Researcher: A leucine on a loop stands out in this site on our target, a bacterial PemK/MazF family toxin from a type II toxin-antitoxin system.

The target sequence is: MTNFNFGDVVLLPFPFTNQTNTKQRPAVIISSQIYNITRPDVVVMAITSKQKQDADPLTLKLKNWEIAGLLKQSCIKPVMATIEKNIIVKKLGHLPPEDLQPLEHLIQKVLGNAN

The starting nanobody is: QVQLVESGGGLVQAGGSLRLSCAASGRGFYLYNMGWFRQAQGKEREFVATIEWNGRSTYYTNSVKGRFTISRDDATNTVYLQMNSLKPEDTAIYYCAAQIVWEVDSVYKEEEYDYWGQGTQVTVSS

Backbone model:
Amino acid sequence: MTNFNFGDVVLLPFPFTNQTNTKQRPAVIISSQIYNITRPDVVVMAITSKQKQDADPLTLKLKNWEIAGLLKQSCIKPVMATIEKNIIVKKLGHLPPEDLQPLEHLIQKVLGNAN
Amino acid sequence: QVQLVESGGGLVQAGGSLRLSCAASGRGFYLYNMGWFRQAQGKEREFVATIEWNGRSTYYTNSVKGRFTISRDDATNTVYLQMNSLKPEDTAIYYCAAQIVWEVDSVYKEEEYDYWGQGTQVTVSS
């Protein structure tokens, strides 16, 4: 039985971008608890270690990427997808509080009617 | 961080067999493609074989296909290279290498591998 929570870091077979030929991609679950327990899918944001842009205000550099189960310095990109739970390959870890709070702010910047 | 230690090298007669082992320590072995490269004296290091993190795909340089078999054991964090029908041109230092599974463009290029062992000598006499 696989239980996914907001802030879980997972490995997916889908690329969110076409910048690499990789078949595997880390991502963070951003869907809420009620979404995750009631649906066959989750909503994720892409994680990358390949920084090509310096001044992207919608990119979040992870402070504690190693504790989160990542193997390189990484950031969260403003790329979202709805992913079926059954294609998630592994749960790598979970974001600590120091990265969760900025992630919540990033989500609000990407979605909705923010100033 | 992963640390890699090769073993199983040595002297063997042509036509013989040898099995190399690579013990990985550190976290995240299941998230690495694992490979073997070799360097003969006076030559550049070349790709030999790689097995993907999930064990489902293997890749070999043409000169070793049918003779070498790469495998992995995730329970012991170990990668193996079974070398059969050995030839003198297989003489080299053999290196184990680890490649983080995401954001990789090629399994063949040594610059795409993040961690390396110290190497083990294989010498094939005629």

How do they meet?

Modeller: That leucine is target L71, contacted by binder L31 and Y32 from CDR1 and I100 and W102 from CDR3. Numbering runs sequentially along each chain, with no antibody scheme. All structures and outcomes here are computed, not measured. Each step makes one or more swaps in the template, meaning the best design so far.

Researcher: Is binding gained or reduced with Y32G?

Modeller: Greatly reduced, the prediction says. The tyrosine in CDR1 rests against target L71, while the glycine variant cannot be placed reliably. Glycine removes the ring and loosens the backbone, and either might contribute.

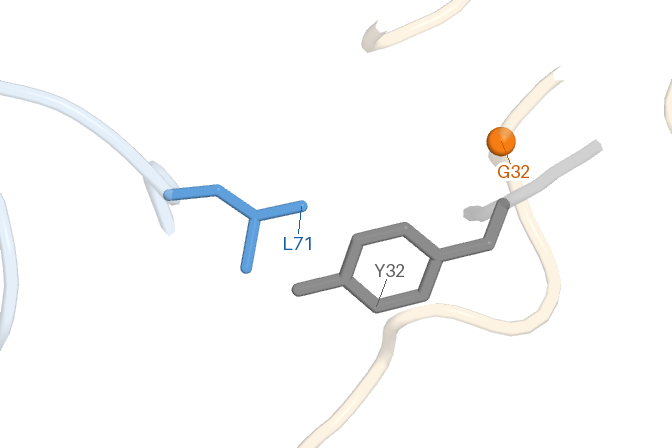
Y32G beside target L71, with the old side chain gray, the new one orange and target residues blue. Only one of the repeated predictions is pictured each time, with dashes for its possible hydrogen bonds; the description keeps to bonds found in a majority of the models.

Researcher: Should V104A be considered a downgrade from the template?

Modeller: No, a predicted upgrade. Valine at this CDR3 position has no stable contact, whereas alanine makes a backbone hydrogen bond to target K23. The smaller side chain may let the main chain approach. V104A enters the template.

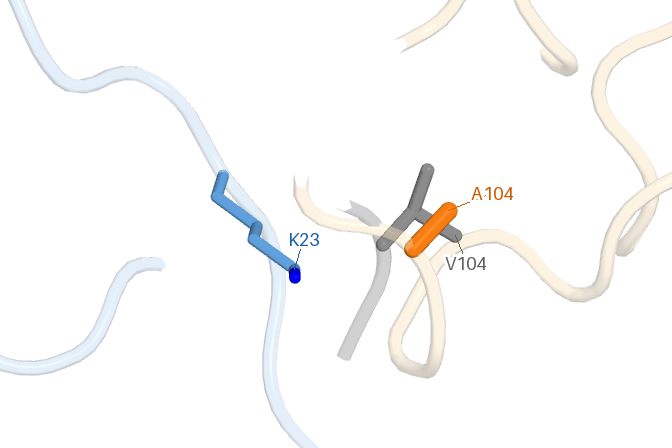
V104A beside target K23.

Researcher: Would W53T outcompete the template for the target?

Modeller: No, it is expected to lose. The CDR2 tryptophan lies against target L11, Q24 and V89, and threonine holds none of them, probably being too small to span that surface. Hydrogen bonds appear from binder E103 to target K50 and binder Y115 to target L71, apparently without compensating.

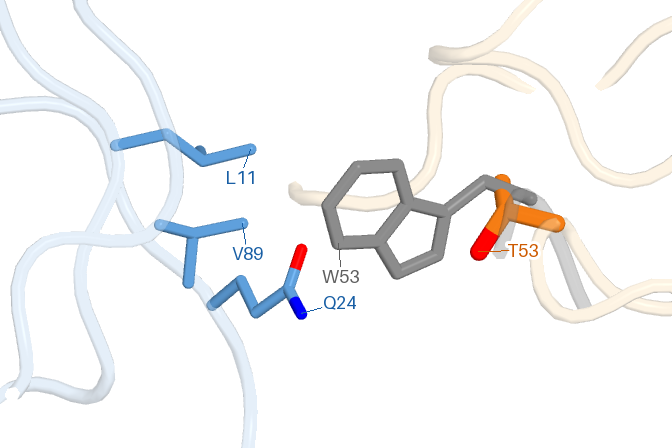
W53T with target L11, Q24 and V89.

Researcher: Is Y30Q/Y108K favourable or unfavourable for binding?

Modeller: Favourable, as modelled. Binder Y30 meets target K90 in the starting design but has no lasting contact in the template. Glutamine just brushes K90, and neighbouring binder L31 now settles against that lysine. Position 108 in CDR3 has no stable partner either way. Neither swap can be credited alone, and both carry forward.

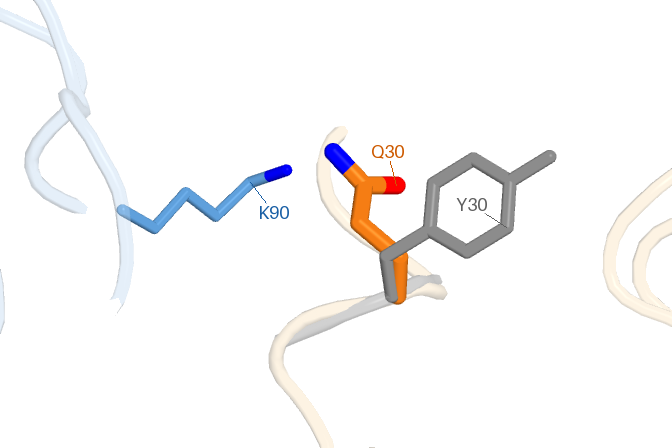
Y30Q beside target K90.

Researcher: My colleague thinks Y32H/E103D binds more poorly than the template. Is that true?

Modeller: Yes, the prediction agrees. Histidine only grazes target L71, which tyrosine covers. In CDR3, aspartate keeps the hydrogen bond to target S49, adds a backbone bond to K50, and trades packing against K72 for a salt bridge. Poorer cover of L71 may outweigh those polar gains, but this step cannot separate the swaps.

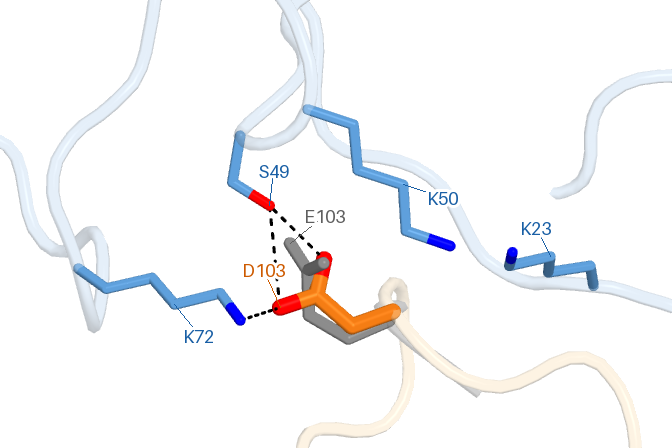
E103D with target K23, S49, K50 and K72.

Researcher: Does L31V/I100T gain binding or reduce it?

Modeller: It sharply reduces predicted binding. In the template, L31 touches target L71, K90 and L92, and I100 touches L71 and K72. The variant has no dependable bound arrangement. Shortening both side chains and making one polar could undo the packing around L71, though each swap's share is unknown.

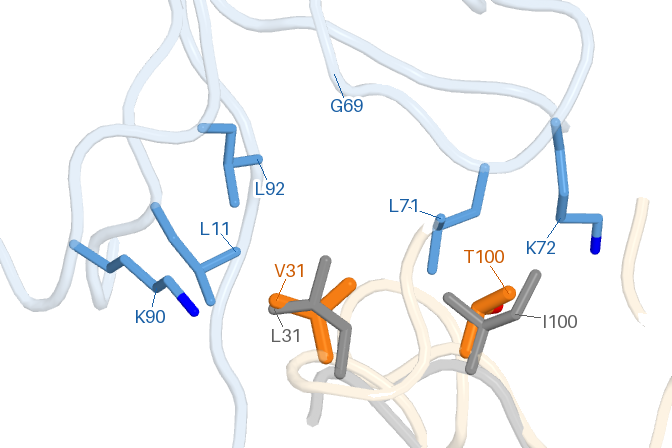
L31V/I100T with target L11, G69, L71, K72, K90 and L92.

Researcher: Would you call E103D/A104S a downgrade?

Modeller: Yes, a computed downgrade. Aspartate again keeps target S49 and forms a salt bridge with K72, while serine preserves the backbone bond to K23. These contacts don't explain the loss. E103D now appears in two losing pairs, which is suggestive without isolating it.

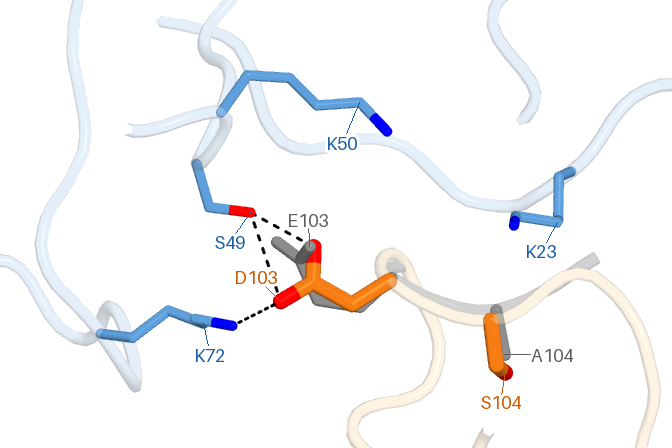
E103D/A104S with target K23, S49, K50 and K72.

Researcher: Would K109D beat the template in a competition?

Modeller: Plausibly not; they are predicted to be about evenly matched. Neither residue at this CDR3 position engages the target consistently, which may be why reversing the charge matters so little. The template keeps K109.

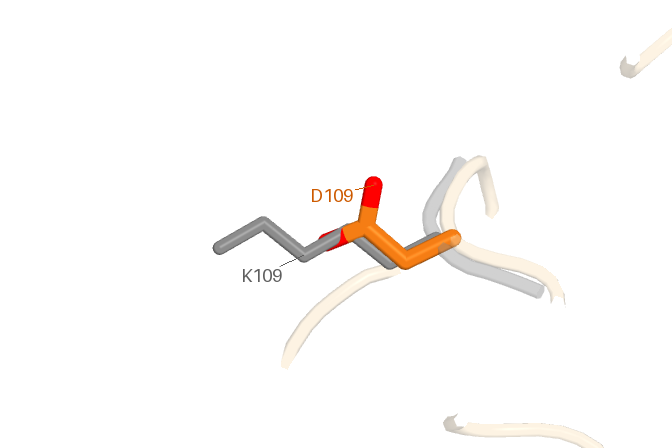
K109D, with no target residue near enough to draw.

Researcher: Tell me whether L31E is favourable or unfavourable.

Modeller: Strongly unfavourable, by prediction. Glutamate still meets target L71 and forms a salt bridge with K90, but gives up L92. Binder R27 loses its packing against target E66 and its bond to the L70 backbone, and binder W53 leaves target L11. New links from binder D114 to target K72 and binder Y115 to target L71 don't rescue it. A charge probably sits poorly among these leucines, even with a lysine nearby.

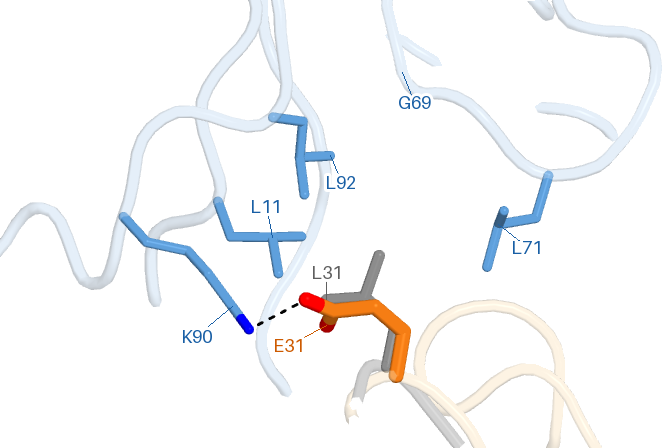
L31E with target L11, G69, L71, K90 and L92.

Researcher: My colleague expects weaker binding from A104F. What is your opinion?

Modeller: The modelled binding is indeed much weaker. Phenylalanine keeps the backbone bond to target K23 and adds packing there, but binder R27 loses its bond to the target E66 backbone, and binder W53 loses target L11. The ring may shift the whole nanobody, consistent with alanine also faring better than valine.

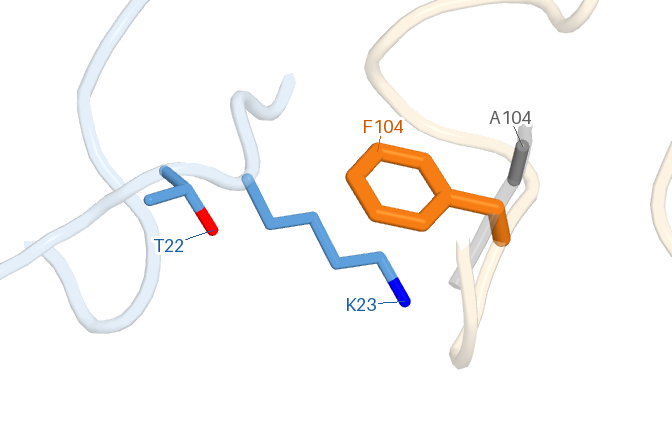
A104F beside target T22 and K23.

Researcher: Is binding gained or reduced with L31Q/Y32E?

Modeller: Heavily reduced, as computed. The template's leucine and tyrosine both lean on target L71, and with their replacements no trustworthy pose emerges. An amide and a carboxylate are costly to remove from water, so they plausibly make poor partners for this nonpolar patch.

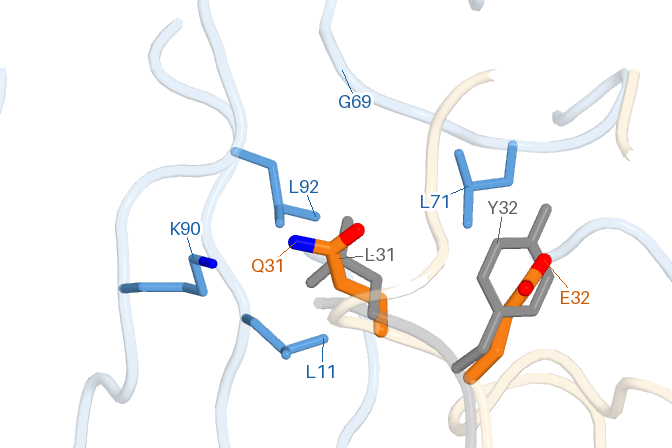
L31Q/Y32E with target L11, G69, L71, K90 and L92.

Researcher: Should we count L31I/Y32M as a downgrade from the template?

Modeller: Yes, a large predicted one. Isoleucine retains target L71, K90 and L92, but methionine scarcely reaches L71. Packing is also lost between binder R27 and target E66, and between binder W53 and target L11, while binder D114 gains a salt bridge to target K72. Shape seems to matter as well as hydrophobicity, though either swap could be responsible.

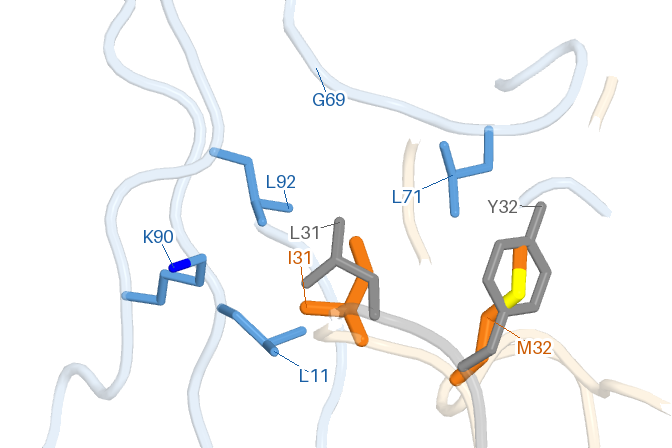
L31I/Y32M with target L11, G69, L71, K90 and L92.

Researcher: Would L31R outcompete the template?

Modeller: No, it is expected to lose by a wide margin. Leucine fits against target L71, K90 and L92, whereas the arginine variant's placement is too uncertain to read contacts from. A long, positive side chain probably suits neither the leucines nor the lysine. Both charges have now fared badly here.

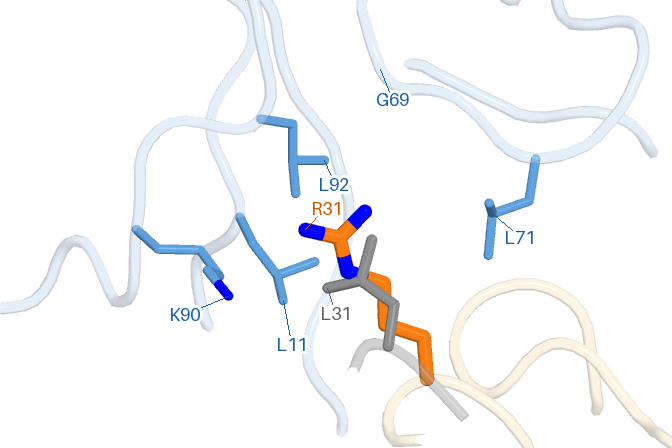
L31R with target L11, G69, L71, K90 and L92.

Researcher: Is R27K favourable or unfavourable?

Modeller: Unfavourable in the prediction. This CDR1 arginine lies along target E66 and hydrogen bonds to the backbones of E66 and L70. Lysine manages only a glancing contact with L71. The charge is unchanged, so the likely difference is arginine's branched tip, whose spread-out donors can bridge separate backbone carbonyls.

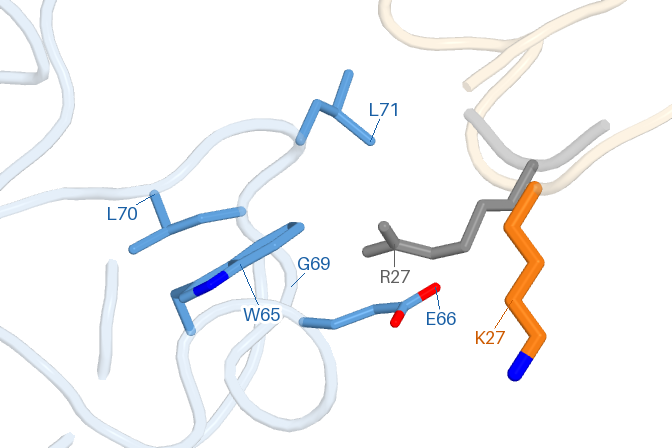
R27K with target W65, E66, G69, L70 and L71.

Researcher: Is it true, as my colleague thinks, that V101L binds more poorly than the template?

Modeller: No, it is predicted to bind more strongly. Valine in this CDR3 position reaches only target Q24, while leucine keeps Q24 and adds L11. Its extra carbon plausibly extends the nonpolar contact. V101L joins the template.

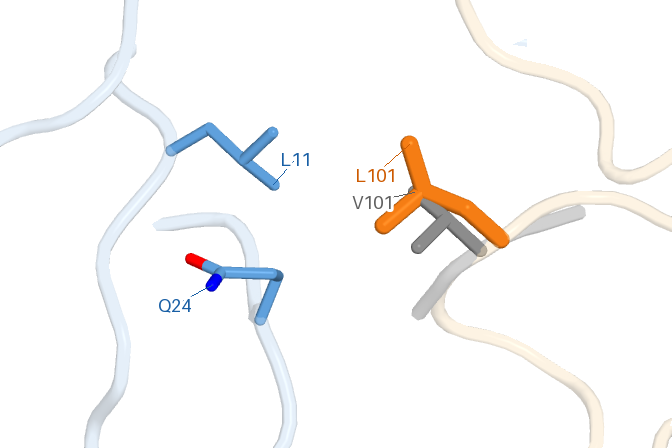
V101L with target L11 and Q24.

Researcher: Which design comes out best overall?

Modeller: The one carrying Y30Q/V101L/V104A/Y108K. Its predicted binding is far better than the starting design's, and its interface is modelled with confidence.

Its sequence is: QVQLVESGGGLVQAGGSLRLSCAASGRGFQLYNMGWFRQAQGKEREFVATIEWNGRSTYYTNSVKGRFTISRDDATNTVYLQMNSLKPEDTAIYYCAAQILWEADSVKKEEEYDYWGQGTQVTVSS

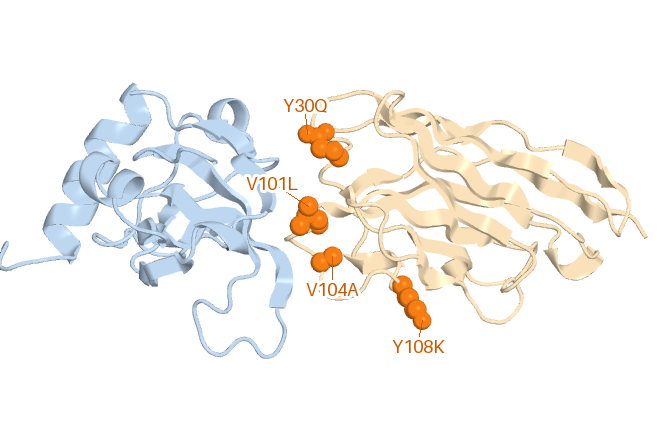
The whole final complex, with the target pale blue, the binder pale orange and side chains that differ from the start as orange spheres.

Researcher: What does this target want from a binder?

Modeller: The predictions favour closely fitted nonpolar side chains over target L11, L71 and L92. On the binder, that means leucine at 31, tyrosine at 32, tryptophan at 53 and leucine at 101. Binder I100 adds cover of L71, and W102 spans target L11, P26, L70, L71 and L92, though no step isolates either.

Around that patch, they favour arginine at 27 to bond with the target backbone at E66 and L70, and a small alanine at 104, whose backbone meets target K23. In the final design, binder E103 engages target S49 and K72, and binder D105 forms a salt bridge with target K23.

They disfavour charge at 31, stripping the ring from 32 or 53, lysine at 27 and bulk at 104. An added salt bridge does not appear to repay disturbed packing on the target's leucines.